User: The target is a fungal Arf-GAP domain-containing protein: MSINKIATERNQRTLLELVAQPGNDVCADCKSRNPRWASYSLGIFICMNCASIHRKMGTHISKVKSLTMDTWSKEQVEVMKSTGNVKSNAHFNPDETKHPPPTNMIDQERDSDLEKFIRLAYTPRSQIPV

The starting nanobody, numbered sequentially along its chain: EVQLVESGGGLVRAGGSLRLSCAASLRGLDPGYVAMGWFRQDPGKEREFVAAIIWFNDLTSYPDSVKGRFTISKDNARNAVYLQMNNLKPEDTAVYYCAVARGLILEAESFEYWGQGTQVTVSS

Structure prediction before any mutation:
């Protein structure tokens, strides 16, 4: 096994350990269990549906990878280790009672509300007035 | 608008030290979710990554060529970063640029805002 394959397997194992930790084991945005994606630019673990929304926002806001299907650099893993959902949620949405993630019974309505929620959370406040 | 202003460059003998400063205006960015860094460039060559720091958590990155000799640091109150350069060698001679990337990104390709540069010259 090459040195690059050893490092890739170590990095994936580390990410899977991190995502299992309390706080990371639910999607940072919608709170669905067992996220398998991450935004390495925002330091959060997210589900596949929220990852597709992040992709639509553009790489200037969020850069996403699958925990298992993409290759992760050591630096990207260190970012996830040093950040995580709890710290990132506290920064971007410090009062979830005032700005709760949407809940709905229908996937189509949830996706639209969820996209609005995600865009509001991660749009820099200095760009747009309150 | 993002604006970056470097200072502290100059002429120094090999083995000496310099401290570079970069004052930043980060309008339009989340100041907690940026990386700031230093790059250097000789005329006619590609820019070389030198150091970076993620603002939120102080995670740093250095190439092997400067590891142990250069240290990046920040000042939260002033939105400033510094590069302490010790044991300088003639091959460290270059124009040094301050740079910013959006997000928690340490990859050289992701830096998109640049200062004007400051000259560092190391004489043998």
């Amino acid at each position: 096994m090459s040195i690059n394959k050893i490092a890739t397997e170590r990095n994936q194992r580390t990410l899977l350990e991190l995502v299992a930790q309390p706080g990371n084991d639910v999607c940072a945005d919608c709170k669905s269990r067992n996220p398998r994606w991450a935004s390495y630019s925002l330091g959060i673990f997210i589900c596949m549906n929220c990852a597709s929304i992040h992709r639509k926002m553009g790489t200037h806001i969020s850069k996403v990878k699958s925990l298992t299907m993409d290759t992760w650099s050591k630096e990207q893993v260190e970012v996830m280790k040093s950040t995580g959902n709890v710290k990132s949620n506290a920064h971007f949405n410090p009062d979830e009672t005032k700005h709760p993630p949407p809940t709905n019974m229908i996937d189509q309505e949830r996706d639209s509300d969820l996209e609005k929620f995600i865009r509001l959370a991660y749009t820099p406040r200095s760009q747009i007035p309150v | 608008e993002v604006q970056l202003v470097e200072s502290g460059g100059g002429l120094v003998r090999a083995g000496g030290s310099l401290r570079l400063s970069c004052a930043a205006s980060l309008r339009g960015l989340d100041p907690g979710y940026v990386a700031m860094g230093w790059f250097r460039q000789d005329p006619g060559k590609e820019r070389e990554f030198v150091a970076a720091i993620i603002w939120f958590n102080d995670l740093t990155s250095y190439p092997d060529s400067v590891k142990g000799r250069f240290t990046i640091s920040k000042d939260n109150a002033r939105n400033a970063v510094y590069l302490q350069m010790n044991n300088l060698k003639p091959e460290d001679t270059a124009v040094y640029y301050c740079a910013v990337a959006r997000g928690l990104i340490l990859e050289a390709e992701s830096f998109e805002y640049w200062g004007q540069g400051t000259q560092v010259t190391v004489s043998s």

Advisor: All effects on binding, like the structures, are predictions; none of these nanobodies has been made or assayed.

User: What does F56H+L104S do in the first round?

Advisor: It is predicted to bind far worse than the starting template. In the binder, Phe56 of CDR2 rests against target Thr83 and Lys87. Leu104 of CDR3 forms a backbone-to-backbone hydrogen bond with target Ser41 and nestles against Leu42, Val79 and Thr83. The variant cannot be placed reliably, perhaps because both replacements sacrifice nonpolar surface.

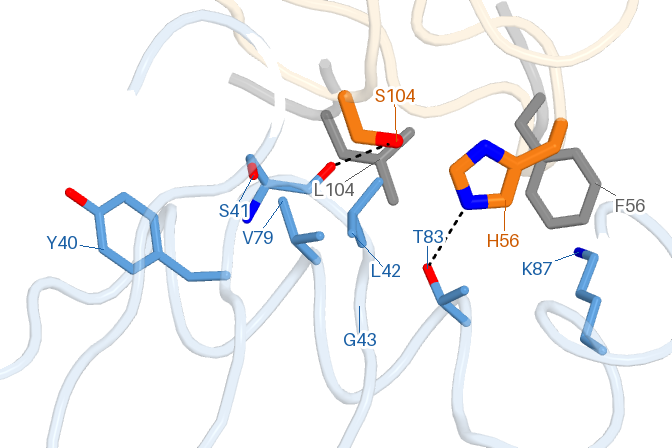
L104S and F56H, old side chains gray and new ones orange, with target Ser41, Val79 and Lys87 in blue. These views use one predicted model apiece and draw its polar contacts as dashes; the discussion ignores those that don't recur across predictions.

User: What about L59I+E107I?

Advisor: The calculation strongly disfavors it. The template's Leu59, in CDR2, lies against target Glu78 and Val79, while its Glu107, in CDR3, hydrogen-bonds to target Gln76. Isoleucine reshapes the first side chain and removes the second's ability to hydrogen-bond. No dependable arrangement emerges, and either mutation could be responsible.

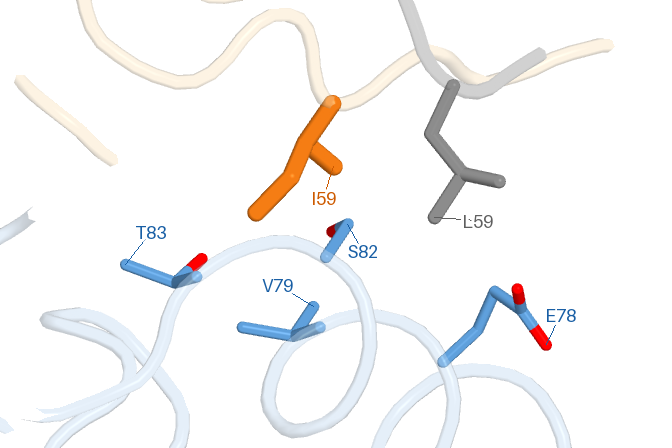
L59I beside target Glu78 and Val79.

User: And L59M+L104T?

Advisor: This pair is predicted to bind much more weakly, with no trustworthy placement. Both binder leucines normally meet Val79 on a target helix. Methionine is more flexible and threonine shorter and more polar, so they may cover that patch poorly.

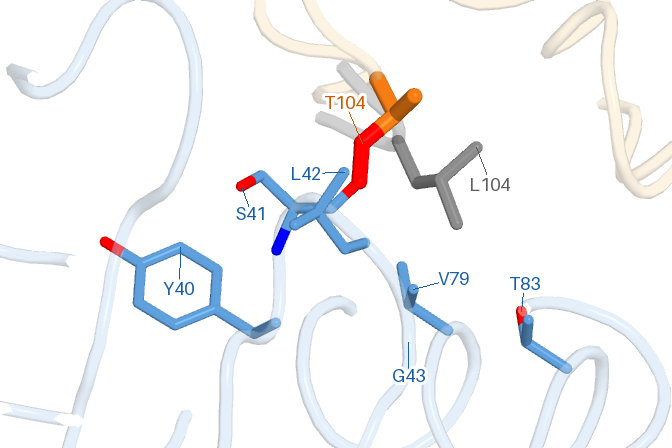
L104T among target Ser41, Leu42, Val79 and Thr83.

User: How does P31S+G32L+F56L+S110N fare?

Advisor: It is predicted to bind better and becomes the template. In CDR1, Leu32 reaches target His91, and in CDR3, Asn110 meets target Lys63; neither predecessor has a lasting contact. Binder Leu56 keeps target Lys87 but eases away from Thr83, while Ser31, like the proline it replaces, has no firm partner. The added contacts plausibly help, though no single mutation can take the credit.

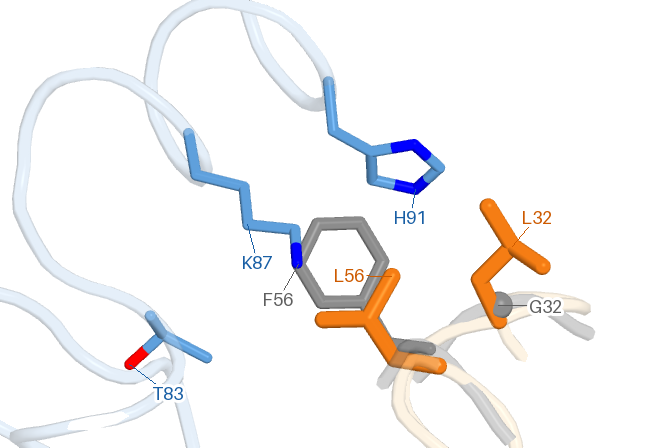
F56L and G32L with target Thr83, Lys87 and His91.

User: What happens with Y33Q+L59I+L106K+E107N?

Advisor: The combination is predicted to be very harmful. The template's Tyr33, in CDR1, sets its ring against target Leu42, His91 and Phe92 and hydrogen-bonds to Ser88. Glutamine offers no such ring. The other mutations alter side chains facing target Glu75, Gln76, Glu78 and Val79. Binder Lys106 could in principle attract target Glu75, yet no credible complex results.

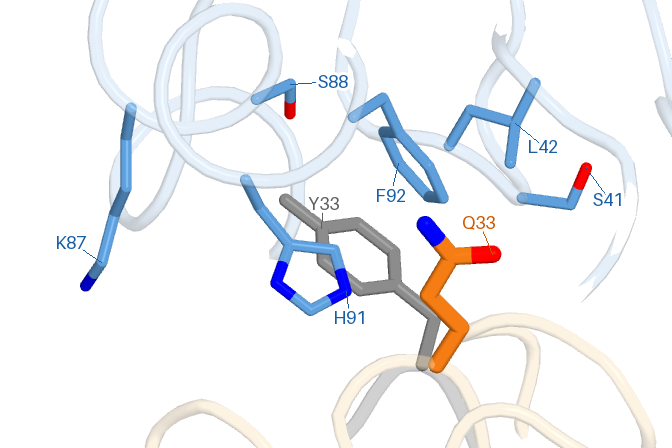
Y33Q, overlaid on the template's pose, near target Leu42, His91 and Phe92.

User: What about Y33F+I54V?

Advisor: This variant is favored by the calculation, and both mutations join the template. Binder Phe33 gives up the hydrogen bond to target Ser88 but still lies against it, keeps Leu42, His91 and Phe92, and adds Thr83. Binder Asp30 also gains target Phe92. In CDR2, Val54 loses isoleucine's faint contact with target Val79. The largely nonpolar site may suit a ring without a hydroxyl, although that change is not isolated.

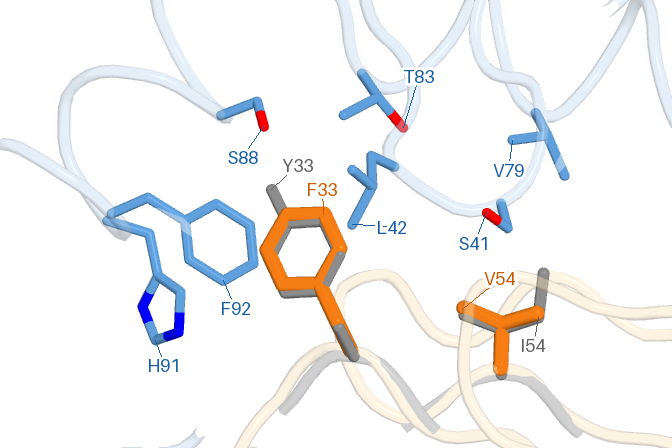
Y33F and I54V with target Leu42, Val79, Ser88 and Phe92.

User: How does R27K+L104I compare?

Advisor: Predicted binding is far weaker, and the contacts do not explain why. Binder position 27, in CDR1, has no regular partner either way, and Ile104 retains leucine's backbone bond to target Ser41 and its contacts with Val79 and Thr83. Branching closer to the backbone might fit less comfortably, but that is conjecture.

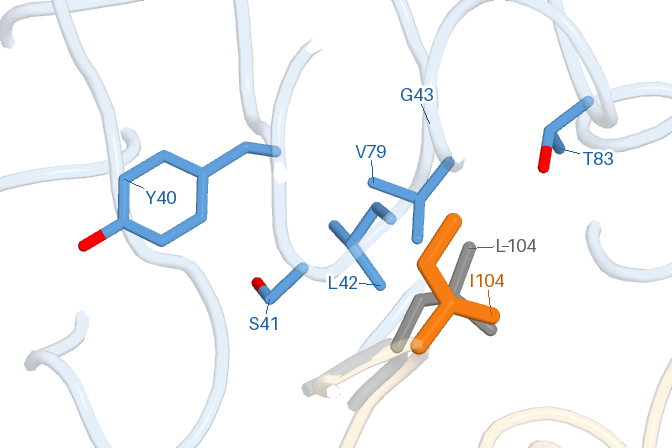
L104I near target Ser41, Val79 and Thr83.

User: And G28S+F33Y+L104F+N110E?

Advisor: It is heavily disfavored by the calculation, which finds no convincing placement. The template's Gly28 only grazes the target around Pro124, and its Asn110 touches target Lys63. Tyrosine at binder position 33 is compatible with the starting complex, so suspicion falls more on the other mutations, particularly a bulky ring in leucine's place against target Val79 and Thr83.

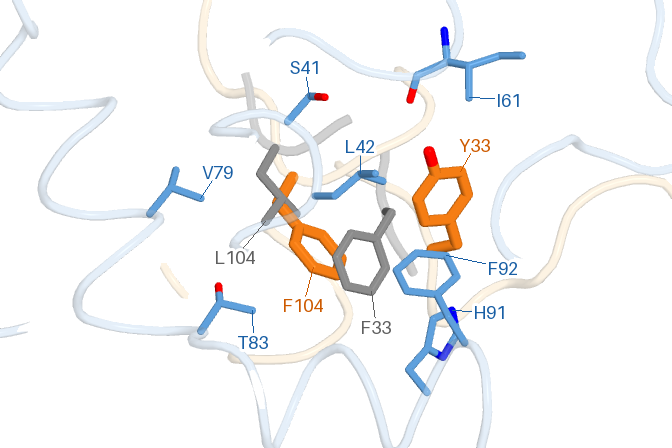
L104F and F33Y with target Val79, Thr83, His91 and Phe92.

User: What comes of L29F+D30T+L32S+L56I?

Advisor: It is predicted to bind much worse, and the binder shifts. Its Asp30 normally hydrogen-bonds to target His91, whereas Thr30 merely brushes target Arg125 and Gln127. Binder position 32 moves from target His91 to Thr123 and Pro124, Ile56 meets target Lys87 and His91, and position 29 stays unengaged. The unchanged binder Phe33 loses target Leu42, Ser88 and His91, suggesting that its neighbors help seat it.

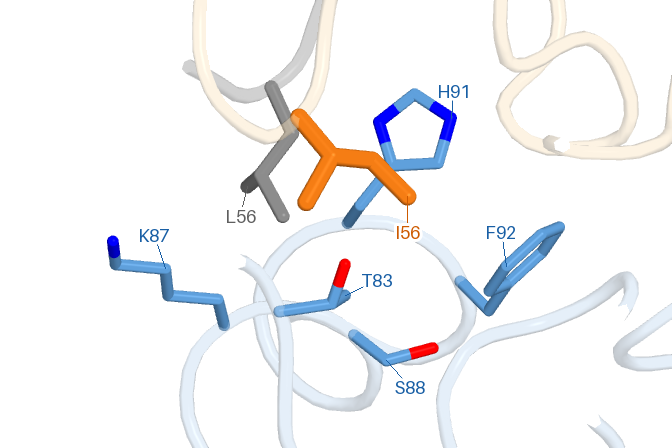
L56I near target Lys87 and His91, with the old binder superimposed on the new pose.

User: What about S31R+L32Q+F33L+N110Y?

Advisor: The calculation disfavors this by a wide margin. Binder Leu33 holds target Leu42 and Phe92 but lacks the ring's contacts with Thr83, Ser88 and His91. Binder Gln32 and Tyr110 keep target His91 and Lys63 respectively, while Arg31 loses serine's light touch on that histidine. An underfilled site around binder position 33 is one plausible contributor.

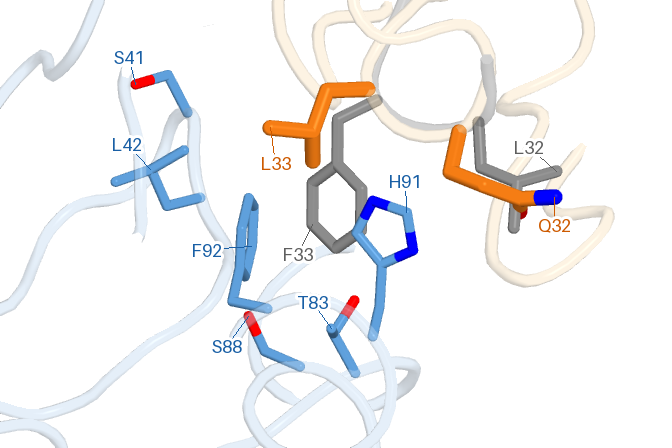
F33L and L32Q beside target Leu42, His91 and Phe92.

User: What does F33T+N110T do?

Advisor: Much weaker binding is predicted. Binder Thr33 trades the ring's broad contact for a hydrogen bond to target His91 involving the backbone, and Thr110 lets go of target Lys63. The binder moves, and its Asp30 separates from target His91 and Phe92. Threonine is probably too small and polar to replace the ring.

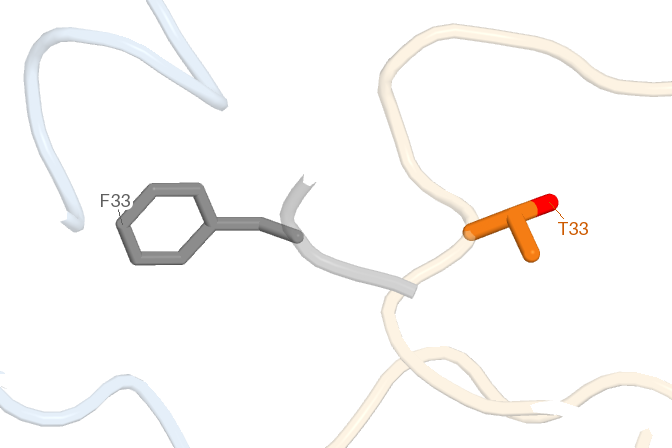
F33T, with the old binder superimposed on the new pose and no target residue near enough to draw.

User: And D30S+I105L+N110D?

Advisor: These are predicted to be very harmful together. Binder Asp110 gains a salt bridge with target Lys63, but Ser30 loses aspartate's hydrogen bond to target His91. In CDR3, Leu105 keeps target Tyr40 while exchanging Ser41 and Lys63 for Gln76. The binder slides, taking its Phe33 off target Leu42 and Ser88. An attractive charge pair apparently cannot offset these disruptions.

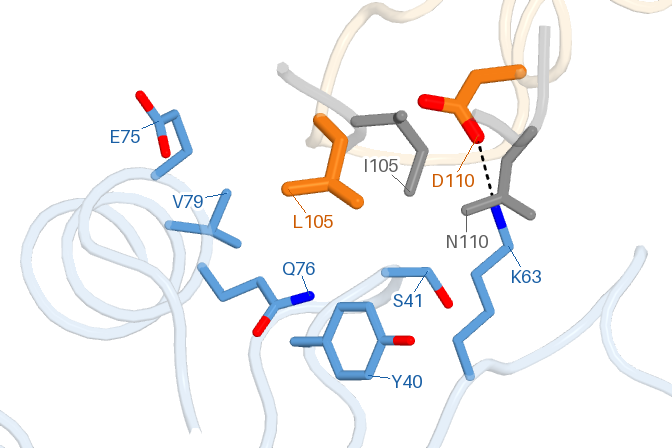
I105L and N110D with target Tyr40, Lys63 and Gln76.

User: How does the round with N57G+N110W go?

Advisor: The variant is predicted to bind far worse. Glycine removes the hydrogen bond from CDR2 Asn57 to target Ser82. Binder Trp110 spreads beyond target Lys63 onto Ser41, Thr59, His60 and Ile61, but the binder repositions and its Asp30 leaves target His91 and Phe92. Broader contact in one place need not improve the whole interface.

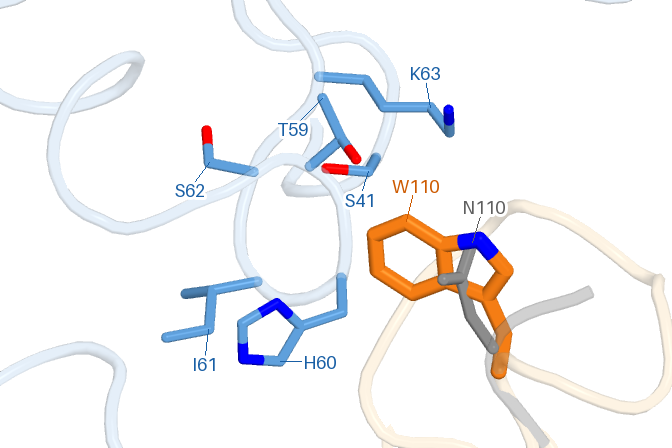
N110W near target Thr59, His60 and Lys63, with the old binder overlaid on the new pose.

User: What about L104R+L106V?

Advisor: It is strongly disfavored by the calculation, leaving the binder's position uncertain. Arginine brings a long, charged side chain where leucine covers target Val79 and Thr83, and burying that charge would probably be costly. Valine also shortens the binder side chain that leans on target Glu75.

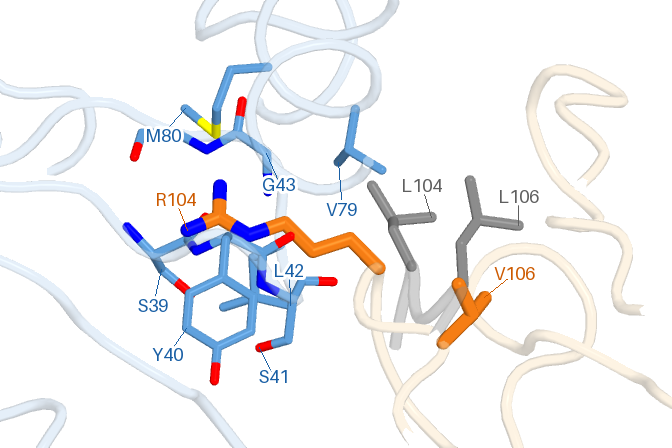
L104R and L106V, overlaid on the template's pose, near target Ser41, Leu42 and Val79.

User: And L32R+L59I?

Advisor: This is predicted to bind far more weakly, again without a reliable complex. The template's Leu32 touches target His91, and its Leu59 touches target Glu78 and Val79. Every variant so far that replaces Leu59 fares badly, hinting that its shape matters, but each carries other mutations too.

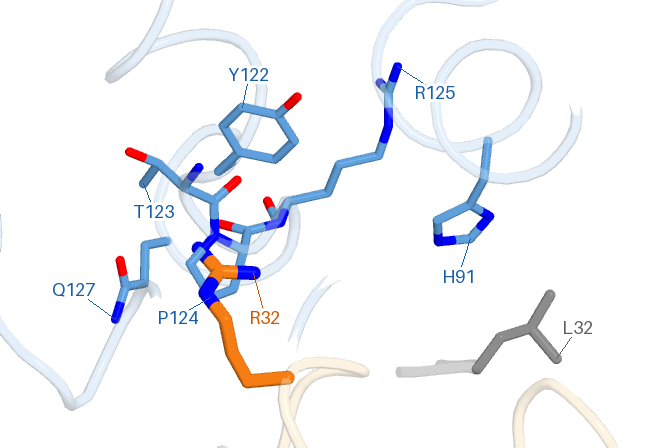
L32R, overlaid on the template's pose, near target His91, Tyr122 and Pro124.

User: What happens with D30S+L56I+I105L?

Advisor: The predicted harm is large. Binder Ser30 only skims target His91, Leu105 retains just target Tyr40, and Ile56 settles against target Lys87 and His91. As the binder shifts, its Leu32 leaves target His91 and its Phe33 leaves target Leu42 and Ser88. This echoes the earlier round containing D30S+I105L, casting suspicion on those mutations without separating them.

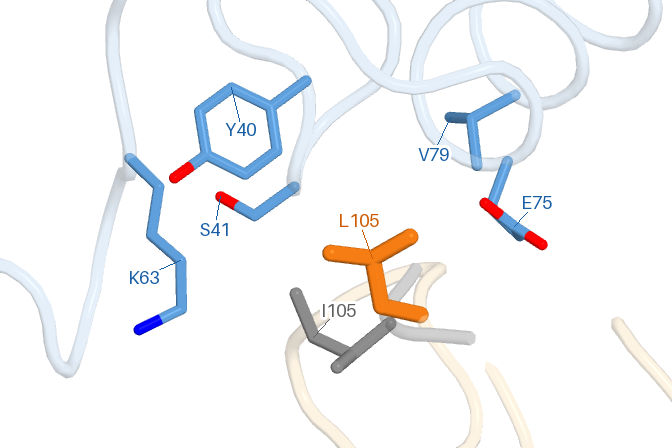
I105L with target Tyr40, Ser41 and Lys63.

User: How about R27K+D30N+F33L?

Advisor: It is predicted to bind worse, though less dramatically. Binder Asn30 hydrogen-bonds to the backbone of target Tyr122 in place of aspartate's bond to His91. Binder Leu33 touches target Leu42, Phe92 and Tyr122 but misses Thr83, Ser88 and His91. The binder's Lys27 stays unengaged, and its Ile105 and Asn110 both lose target Lys63, so CDR1 mutations seem to unsettle CDR3 too.

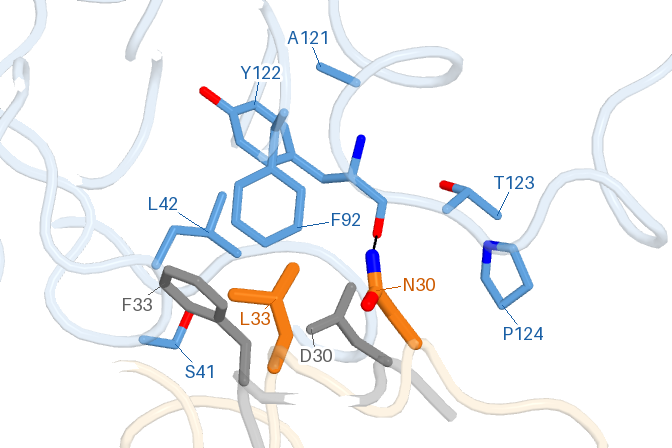
F33L and D30N near target Leu42, Phe92 and Tyr122.

User: What does A35S+W55L+N57Q do?

Advisor: It is predicted to bind more tightly and becomes the template. Binder Gln57 keeps asparagine's hydrogen bond to target Ser82, rests against that residue and also bonds to Thr83. Binder positions 35 and 55 make no lasting contact before or after, and Ile105 loses target Tyr40. Glutamine's extra reach may suit the hydroxyls on this helix, although the accompanying mutations could act indirectly.

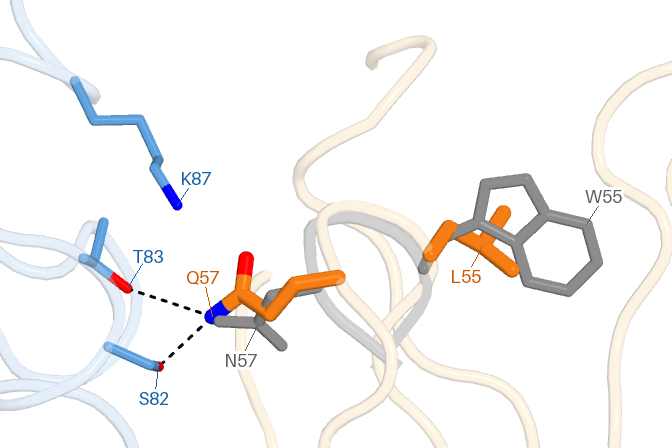
N57Q and W55L with target Ser82, Thr83 and Lys87.

User: Which design comes out best overall?

Advisor: The latest template, predicted to bind far better than the start. It carries P31S+G32L+Y33F+A35S+I54V+W55L+F56L+N57Q+S110N, and its interface is modelled with confidence.

Its sequence: EVQLVESGGGLVRAGGSLRLSCAASLRGLDSLFVSMGWFRQDPGKEREFVAAIVLLQDLTSYPDSVKGRFTISKDNARNAVYLQMNNLKPEDTAVYYCAVARGLILEAENFEYWGQGTQVTVSS

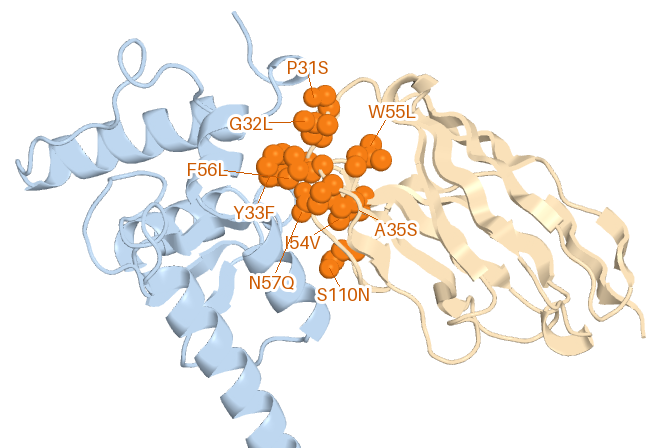
The final complex, with the target pale blue, the binder pale orange and side chains that differ from the start as orange spheres.

User: What does this target want from a binder?

Advisor: The predictions favor closely fitted nonpolar side chains flanked by hydrogen bonds. In CDR1, that means Phe33 against target Leu42, His91 and Phe92, with Asp30 and Leu32 engaging that histidine. In CDR2, it means Leu59 on target Glu78 and Val79, and an amide at 57, glutamine in the best design, reaching target Ser82 and Thr83. In CDR3, Leu104 covers target Val79 and Thr83 while pairing backbones with Ser41. Nearby, binder Ile105 and Asn110 meet target Lys63, and binder Leu106 and Glu107 face target Glu75 and Gln76.

The calculation disfavors variants that remove the ring at binder position 33, replace its Asp30, or exchange its Leu59, Leu104 or Ile105, even for isomers. New contacts that come with a displaced CDR1 are also best avoided. Because every round combines mutations, these preferences remain inferences.